# Replacements in an antibody Fv against KhpA

The target is the bacterial RNA-binding protein KhpA: MTQTVQATLEKLVKALVEHPEEVVITPIEGDGTVVFEVQVNPEDSGKIIGKKGRTINALRTIIRSSANTGTKKVIMELVG

The starting Fv, with its heavy chain (HC) and light chain (LC) each numbered sequentially: VH: QVQLQQWGAGLLKPSETLSLTCAVYGGSSTKYKISWIRQPPGKGLEWIGEIYTYGFAAYNPSLKSRVTMSVDTSKNQFSLKVSSVTAADTAVYFCARISSSPEPSFVWGKGTTVTVSS VL: QSVLTQPPSASGTPGQRVSISCSGSSSNIGGTDVWWYQQLPGTAPKLLIFYDDLRPSGVPDRFSGSKSGTSASLAISGLRSEDEADYYCAAFDLDLGGWVFGTGTKVTVL

The two are predicted to dock like this:
């Protein structure tokens, strides 16, 4: 489940950025949670955040929904 | 772990520019964000904005025309400037590093009291 | 500016359960995640709940958060005298492109 959600997030993030080769997603598992740290080229941070934060919140919603078949709460964080 | 230290001028006259600094100590990450929040005496919290170490910033739209945030990455120091202050800008000003990754870390500075004389 | 609405006060006796409501809109609570802060007198706020219902390390499980539609609630079970504080909800607002805080609730332990 963590690997499936990570692969989905990676595809979405890579589709949004100009430097997909610099996308790194690191899962950090906790008790009842998993946090996906997303690193992108600094030029691409604004593309992930989006106008008024709408893109990053949409990504969070999608990832949360794709993990709802599991028992862990999934959190996405842009690092940088 | 992460510690925040704040300083800056506390007493201002109307029309002056408020200038505050927040220094970040500890932690292993070189890429993070700092939020600025203020609280007028006896009132609630107001978000001013946030800035990432690489310089991307988002501002409260009601304050954006008067507020500038910046970062000096060589010193891990974040700055807040509020121009053309009035008595309405009297508040305690906090910087905070708030992150749920890689482990939840929610650190606020102690705050800097700023008083704008009437 | 947009603000989330909370009752100005709430009270209980030690051991009781106190709930604090937080009312917003589809652009904030309904569209993003709710965070809750505790502020003891003369101190900086402390995070109690993030992402609607998660507790940071060191926050007792007697604090819990929930959300339904455009409203959220913080519950304090087993109320203790040290819980006497101001409590604020917060959410990112997608119309403003920024964070909004609740009006604050003073909790009194009787």
């Amino acid at each position: 489940m963590t690997q499936t959600v990570q692969a989905t997030l990676e595809k979405l993030v890579k589709a949004l950025v100009e430097h997909p080769e610099e996308v790194v997603i690191t899962p950090i598992e906790g008790d009842g949670t998993v946090v996906f740290e997303v690193q992108v080229n600094p030029e691409d941070s604004g593309k992930i955040i989006g106008k008024k934060g709408r893109t990053i919140n949409a990504l969070r919603t999608i990832i949360r929904s794709s993990a709802n078949t599991g028992t862990k709460k999934v959190i996405m964080e842009l690092v940088g | 772990q992460v510690q925040l230290q704040q300083w800056g001028a506390g007493l201002l006259k109307p029309s002056e520019t408020l200038s505050l600094t927040c220094a970040v100590y500890g932690g292993s990450s070189t890429k993070y964000k700092i939020s600025w929040i203020r609280q007028p005496p006896g009132k609630g919290l107001e978000w001013i904005g946030e800035i990432y170490t690489y310089g991307f910033a988002a501002y409260n739209p009601s304050l954006k025309s008067r507020v500038t945030m910046s970062v000096d990455t060589s010193k891990n120091q974040f700055s807040l400037k509020v121009s053309s202050v009035t008595a309405a800008d009297t508040a305690v000003y906090f910087c905070a590093r708030i992150s749920s990754s890689p482990e939840p870390s929610f650190v606020w500075g102690k705050g800097t009291t700023v008083t704008v004389s009437s | 500016q947009s603000v989330l609405t909370q009752p100005p006060s709430a009270s209980g006796t030690p051991g009781q359960r106190v709930s604090i409501s937080c009312s917003g809109s589809s652009s904030n609570i309904g569209g993003t995640d709710v965070w809750w802060y505790q502020q003891l007198p003369g101190t900086a706020p402390k995070l109690l709940i993030f992402y609607d219902d998660l507790r940071p390390s060191g926050v007792p499980d007697r604090f819990s958060g929930s959300k339904s539609g455009t409203s959220a609630s913080l519950a304090i079970s087993g109320l203790r005298s040290e819980d006497e504080a101001d409590y604020y909800c917060a959410a990112f607002d997608l119309d403003l492109g920024g964070w909004v805080f609740g009006t604050g609730t003073k909790v009194t332990v009787l």

Every structure and binding effect described here is a computational prediction, not a measurement.

## Round 1: HC K31Y

Would you agree that HC K31Y makes a better binder than the starting design? The prediction disagrees: it binds far worse.

In CDR-H1, the lysine rests against V79 and G80 at the end of the target chain. The tyrosine variant cannot be placed reliably on the target, so poor room for a rigid ring is only a possible explanation. The lysine stays.

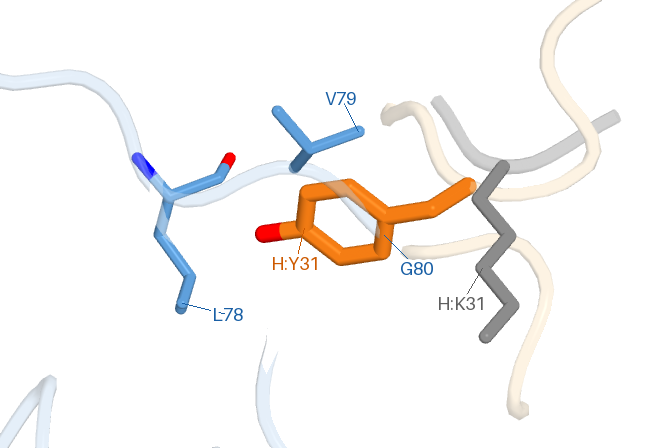
HC K31Y overlaid on the earlier pose near target L78, V79 and G80, with the old side chain gray, the new one orange and the target's residues blue. In every panel, a dashed line is a polar contact in that particular model; some don't hold up in repeat predictions, and the text doesn't count them.

## Round 2: HC Y52E and HC S101V

Is binding preserved with HC Y52E and HC S101V? No, it is predicted to fall sharply.

HC Y52 in CDR-H2 lies against target I49 and G80, while HC S101 in CDR-H3 grazes target I28. A charged glutamate may suit the nonpolar I49 poorly, but this variant has no dependable pose, and neither replacement is tested alone. The starting design remains the best design so far.

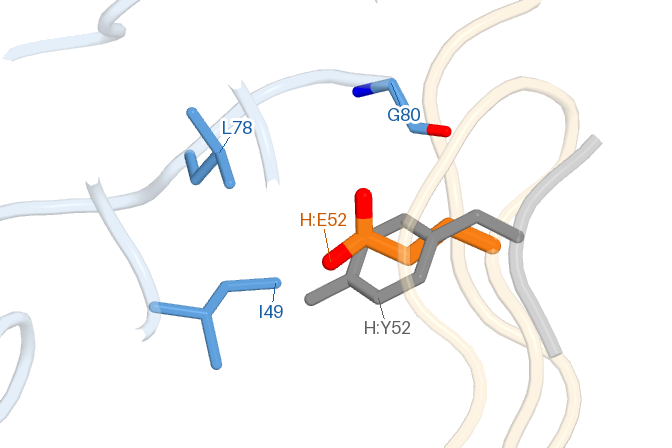
HC Y52E overlaid on the earlier pose, with target I49, L78 and G80.

## Round 3: HC S100F

What does HC S100F do to the interaction? It greatly tightens the modelled interaction.

The serine in CDR-H3 hardly reaches target V35. Phenylalanine packs against both V35 and E77, so its ring probably covers a patch of the target's strands that serine leaves exposed. Other contacts shift: the LC G31 backbone gains a hydrogen bond to target N57, while HC Y54 loses one to target S45. HC S100F is carried forward.

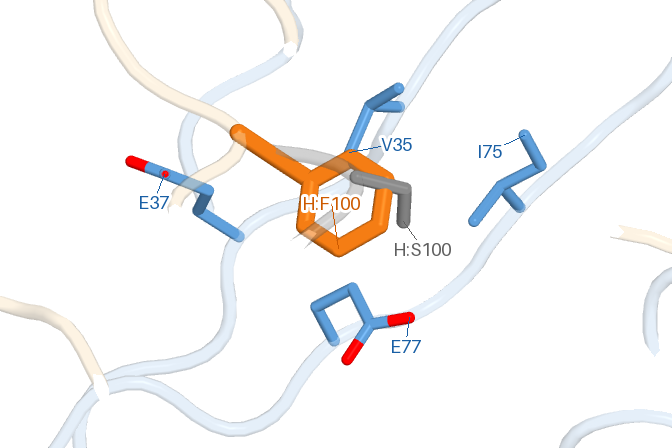
HC S100F with target V35, E37, I75 and E77.

## Round 4: LC L94Y and LC L96D

How do LC L94Y and LC L96D change affinity? They are predicted to lower it a great deal.

LC L94 in CDR-L3 nestles against R54 and N57 on a target helix and makes a backbone hydrogen bond to R54. Tyrosine keeps only the packing with R54. LC position 96 just brushes target K52 either way, which makes the tyrosine the likelier cause. Neither is kept.

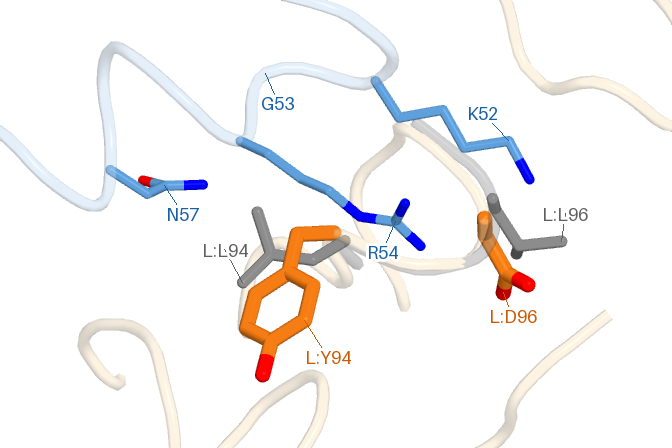
LC L94Y and LC L96D with target K52, G53, R54 and N57.

## Round 5: LC Y51L and LC F92L

Are LC Y51L and LC F92L likely to harm binding? Yes, the predicted harm is large.

LC Y51 in CDR-L2 touches target I75, hydrogen-bonds to E77 and makes a backbone hydrogen bond to K73. Leucine retains only the I75 contact. In CDR-L3, LC F92 leans on target K52, whereas leucine finds no lasting partner. Either lost ring could matter, and the pair is dropped.

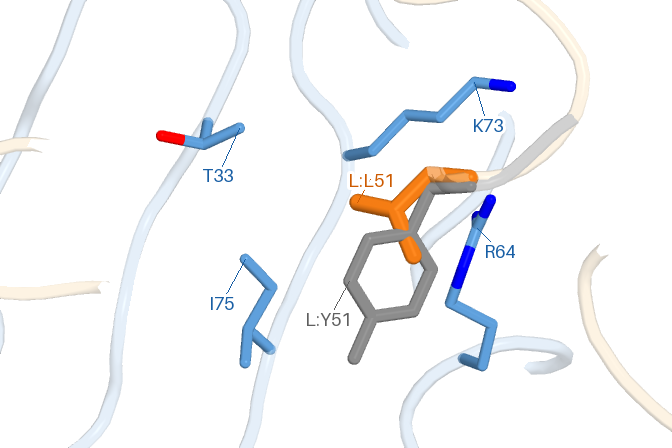
LC Y51L, with the old binder overlaid on the new pose, near target T33, R64, K73 and I75.

## Round 6: LC D52N and LC F92W

Would you agree that LC D52N with LC F92W improves on the best design so far? The prediction agrees: it binds better.

Tryptophan keeps the packing against target K52 and adds a hydrogen bond to its backbone, which an indole NH can offer and phenylalanine cannot. LC position 52 gives up a marginal contact with target K73. Elsewhere, LC T32 meets target N57 and LC Y51 bonds to target R60, while backbone hydrogen bonds to target N57 and K73 disappear. Tryptophan is the more obvious contributor, though it is not isolated. Both replacements are carried forward.

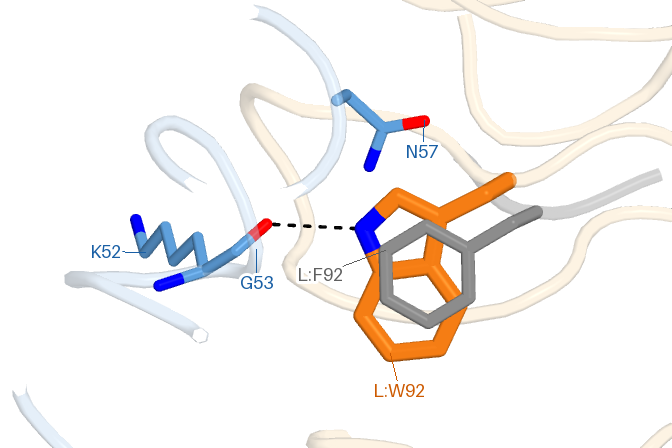
LC F92W with target K52, G53 and N57.

## Round 7: LC L54E and LC L94Y

Does binding survive LC L54E together with LC L94Y? No, it is expected to be much reduced.

LC L54 in CDR-L2 lies against target K73 and I75. Glutamate forms a salt bridge with K73 but leaves the nonpolar I75. Tyrosine at LC position 94 again loses target N57, as does LC T32, and LC Y51 loses its hydrogen bonds to target R60 and E77. One new charge pair apparently cannot repay these losses. Both replacements are discarded.

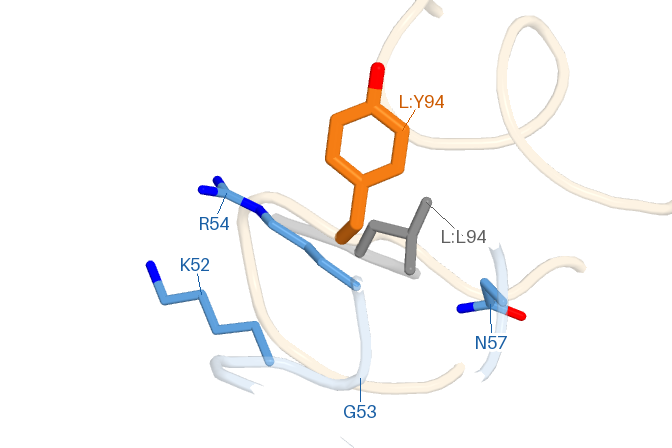
LC L94Y with target K52, G53, R54 and N57.

## Round 8: HC F100S

What does the return to serine in HC F100S do to the interaction? It loosens it, according to the prediction.

The ring here covers target V35, I75 and E77. Serine exchanges that for a hydrogen bond to target E37, and HC K31, Y52 and Y54 pick up contacts with target G80. Since these gains fall short, packing on the strands seems the more valuable. Phenylalanine stays.

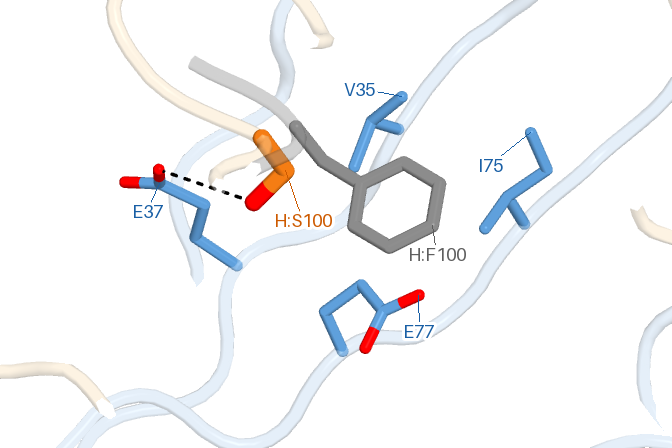
HC F100S with target V35, E37, I75 and E77.

## Round 9: HC S101D

How does HC S101D change affinity? It leaves predicted affinity about where it is.

Serine hydrogen-bonds to target E37. Aspartate packs against target I28 and E37, but brings its negative charge close to that of E37. Added contact may offset the repulsion, and the serine is retained.

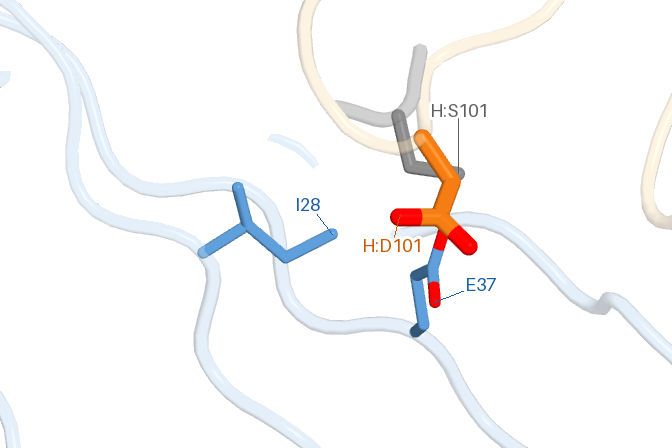
HC S101D with target I28 and E37.

## Round 10: LC G97E

Is LC G97E likely to harm binding? Yes, it is predicted to be harmful.

Glycine in CDR-L3 only skims target K52. Glutamate packs against that lysine, though without a salt bridge. The contacts do not explain the decline; perhaps the loop needs glycine's backbone freedom. Glycine stays.

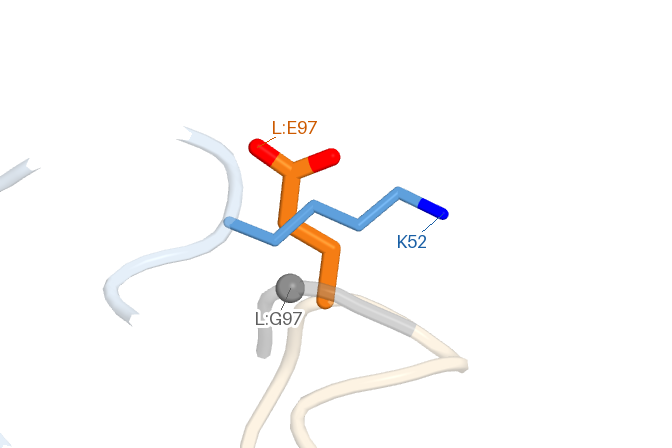
LC G97E with target K52.

## Round 11: LC G98A

Would you agree that LC G98A beats the best design so far? The prediction disagrees: the two are about equal.

Neither glycine nor alanine holds a contact with the target at this CDR-L3 position. The extra methyl group seems tolerated but idle, and it is not adopted.

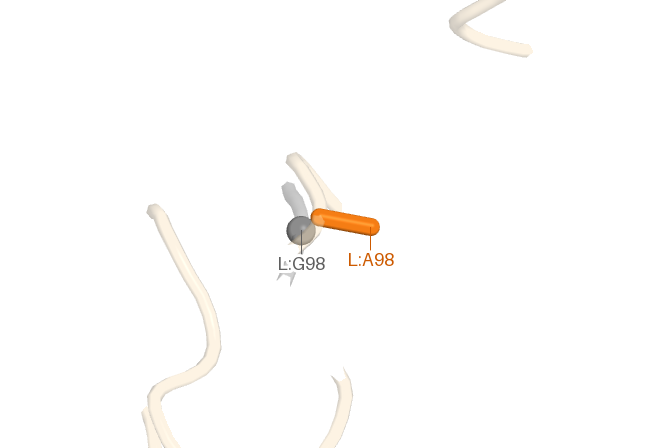
LC G98A, with no target residue near enough to be drawn.

## Round 12: HC P102V and LC L94Y

Is binding preserved with HC P102V and LC L94Y? No, computed binding drops steeply.

HC position 102 in CDR-H3 stays peripheral: proline grazes target I28, and valine grazes I28 and E37. Tyrosine at LC position 94 keeps target R54 but loses N57, and LC Y51 loses its bond to target R60.

LC L94Y has now fared badly with three different partners, losing target N57 each time. This suggests that the ring fits the helix poorly, although no variant isolates it. The pair is set aside.

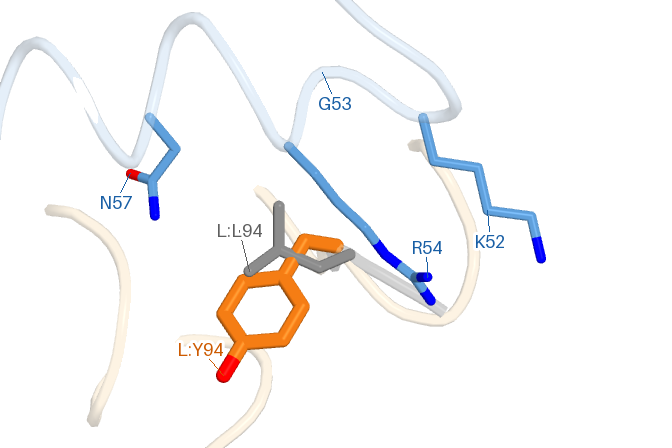
LC L94Y beside target K52, G53, R54 and N57.

## Round 13: LC L94N and LC D95L

What do LC L94N and LC D95L do to the interaction? They are predicted to loosen it.

Asparagine keeps the contacts with target R54 and swaps leucine's packing on N57 for a hydrogen bond. Next door, leucine retains the backbone hydrogen bond to target K52 but cannot make aspartate's salt bridge with R54. The cost could come from the packing, the charge or both, and neither replacement is kept.

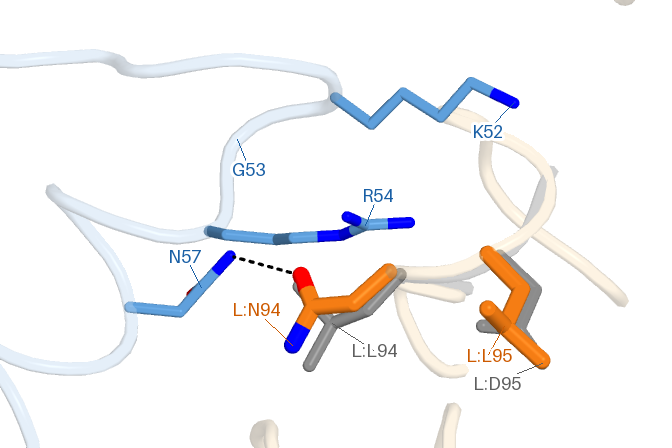
LC L94N and LC D95L with target K52, G53, R54 and N57.

## Round 14: HC A58I

How does HC A58I change affinity? It raises the predicted affinity.

Alanine in CDR-H2 makes no consistent contact, whereas the longer isoleucine reaches I49 on a target helix, pairing two hydrophobic side chains. Nearby, HC Y52 settles against target L78, and HC T53 gains hydrogen bonds to the backbone of target G80. The added nonpolar contact plausibly helps seat the loop. HC A58I joins the best design so far.

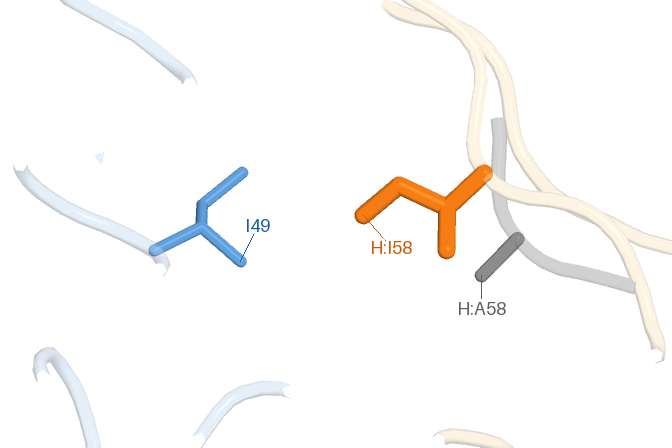
HC A58I with target I49.

## Round 15: LC D53N

Is LC D53N likely to harm binding? No, it is expected to be neutral.

The salt bridge from this CDR-L2 aspartate to target K73 becomes a hydrogen bond, and HC K31 gains a hydrogen bond to target Q39. An uncharged polar partner appears to serve K73 about as well. With nothing gained overall, aspartate stays.

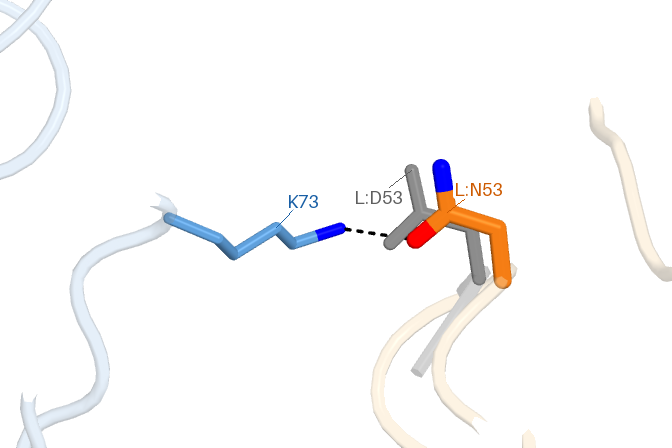
LC D53N with target K73.

## Round 16: HC S101L and LC W92M

Would you agree that HC S101L with LC W92M makes a better binder? The prediction disagrees: it binds far worse.

Leucine lies against target I28 and E37 but loses serine's hydrogen bonds to E37. Methionine loses tryptophan's whole grip on the target loop at K52 and G53. The contacts of HC Y52 with target L78 and HC T53 with target G80 also go. The loss at LC position 92 echoes round 5 and hints that a ring is needed, though both replacements may contribute. Neither is adopted.

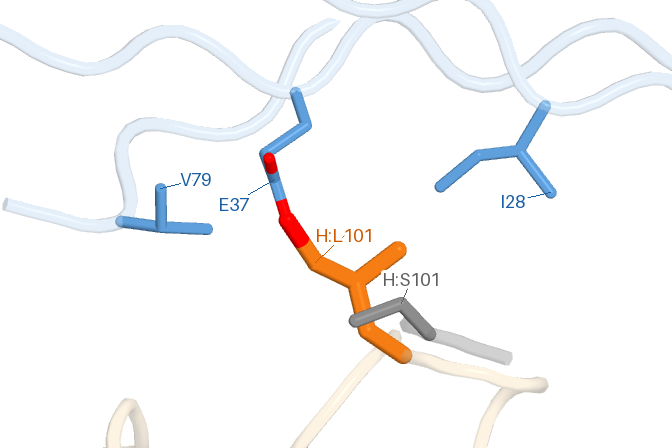
HC S101L with target I28, E37 and V79.

## Round 17: HC T53V and LC D95S

Is binding preserved with HC T53V and LC D95S? Yes, predicted binding is essentially preserved.

Valine lacks threonine's hydroxyl and loses its bond to target G80, but the backbone-to-backbone bond remains. Serine likewise keeps the backbone hydrogen bond to target K52 while giving up the salt bridge with R54. That bridge therefore looks dispensable, so the decline in round 13 may owe more to LC L94N or to placing leucine at LC position 95. The best design so far is unchanged.

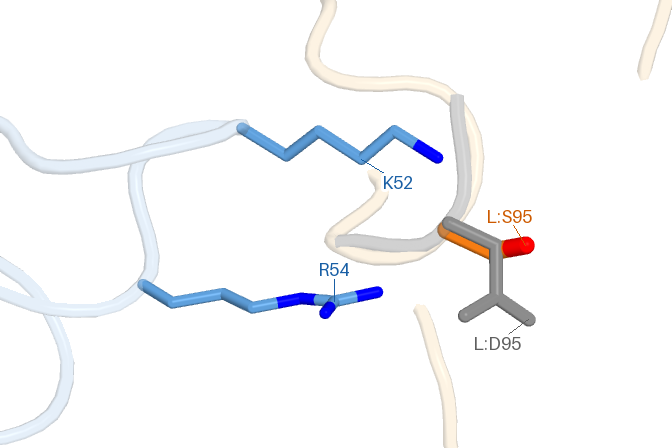
LC D95S with target K52 and R54.

## Round 18: HC K31N and LC L96V

What do HC K31N and LC L96V do to the interaction? Nothing notable; the modelled interaction holds.

HC K31 by now forms a salt bridge with target E37 and touches Q39 and V79. Asparagine keeps only V79, so the trouble in round 1 probably lies in tyrosine's bulk more than in the missing charge. LC position 96 still only brushes target K52.

HC Y52 also loses target L78, and HC T53 its bonds to target G80. Their apparent low cost suggests that the gain in round 14 comes mainly from the contact with target I49. The pair is not carried forward.

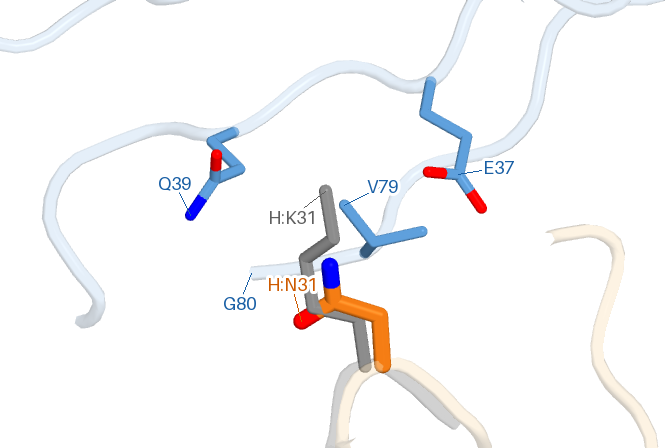
HC K31N with target E37, Q39, V79 and G80.

## The design with HC A58I, HC S100F, LC D52N and LC F92W

The best design overall is the one from round 14, which is predicted to bind far better than the start and has a confidently modelled interface.

Its sequence is: VH: QVQLQQWGAGLLKPSETLSLTCAVYGGSSTKYKISWIRQPPGKGLEWIGEIYTYGFAIYNPSLKSRVTMSVDTSKNQFSLKVSSVTAADTAVYFCARISFSPEPSFVWGKGTTVTVSS VL: QSVLTQPPSASGTPGQRVSISCSGSSSNIGGTDVWWYQQLPGTAPKLLIFYNDLRPSGVPDRFSGSKSGTSASLAISGLRSEDEADYYCAAWDLDLGGWVFGTGTKVTVL

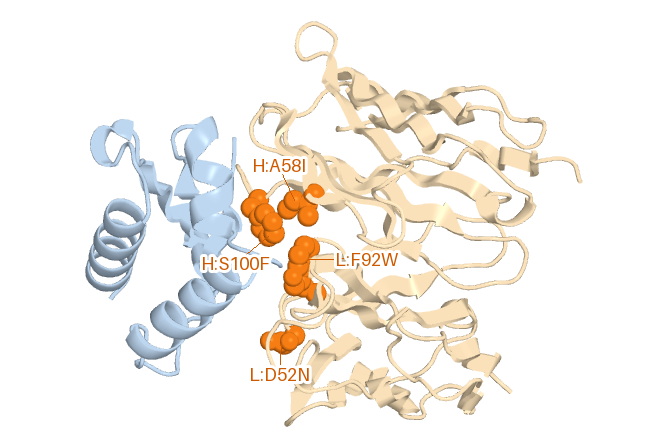
The whole final complex, with the target pale blue, the binder pale orange and the side chains that differ from the start as orange spheres.

## What KhpA wants from a binder

The predictions favor well-fitted nonpolar side chains at a few sites. The clearest evidence, from single replacements, supports phenylalanine at HC position 100, over target V35 and E77, and isoleucine at HC position 58, against target I49.

Paired replacements give less certain support to the light chain's anchors. They favor an aromatic residue at LC position 92, preferably tryptophan, for the target loop at K52 and G53, and leucine at LC position 94 for target R54 and N57. They also favor LC Y51, which combines packing with hydrogen bonds to target R60 and E77, and a nonpolar LC L54 beside target I75. HC Y52 and a small polar residue at HC position 101 seem worth keeping too.

The salt bridges from HC K31, LC D53 and LC D95 appear to matter less, since small, neutral polar residues leave predicted binding about the same. The predictions argue against tyrosine at HC position 31, serine at HC position 100 and glutamate at LC position 97. More tentatively, they argue against tyrosine at LC position 94 and against trading the rings at LC positions 51 and 92 for nonaromatic side chains.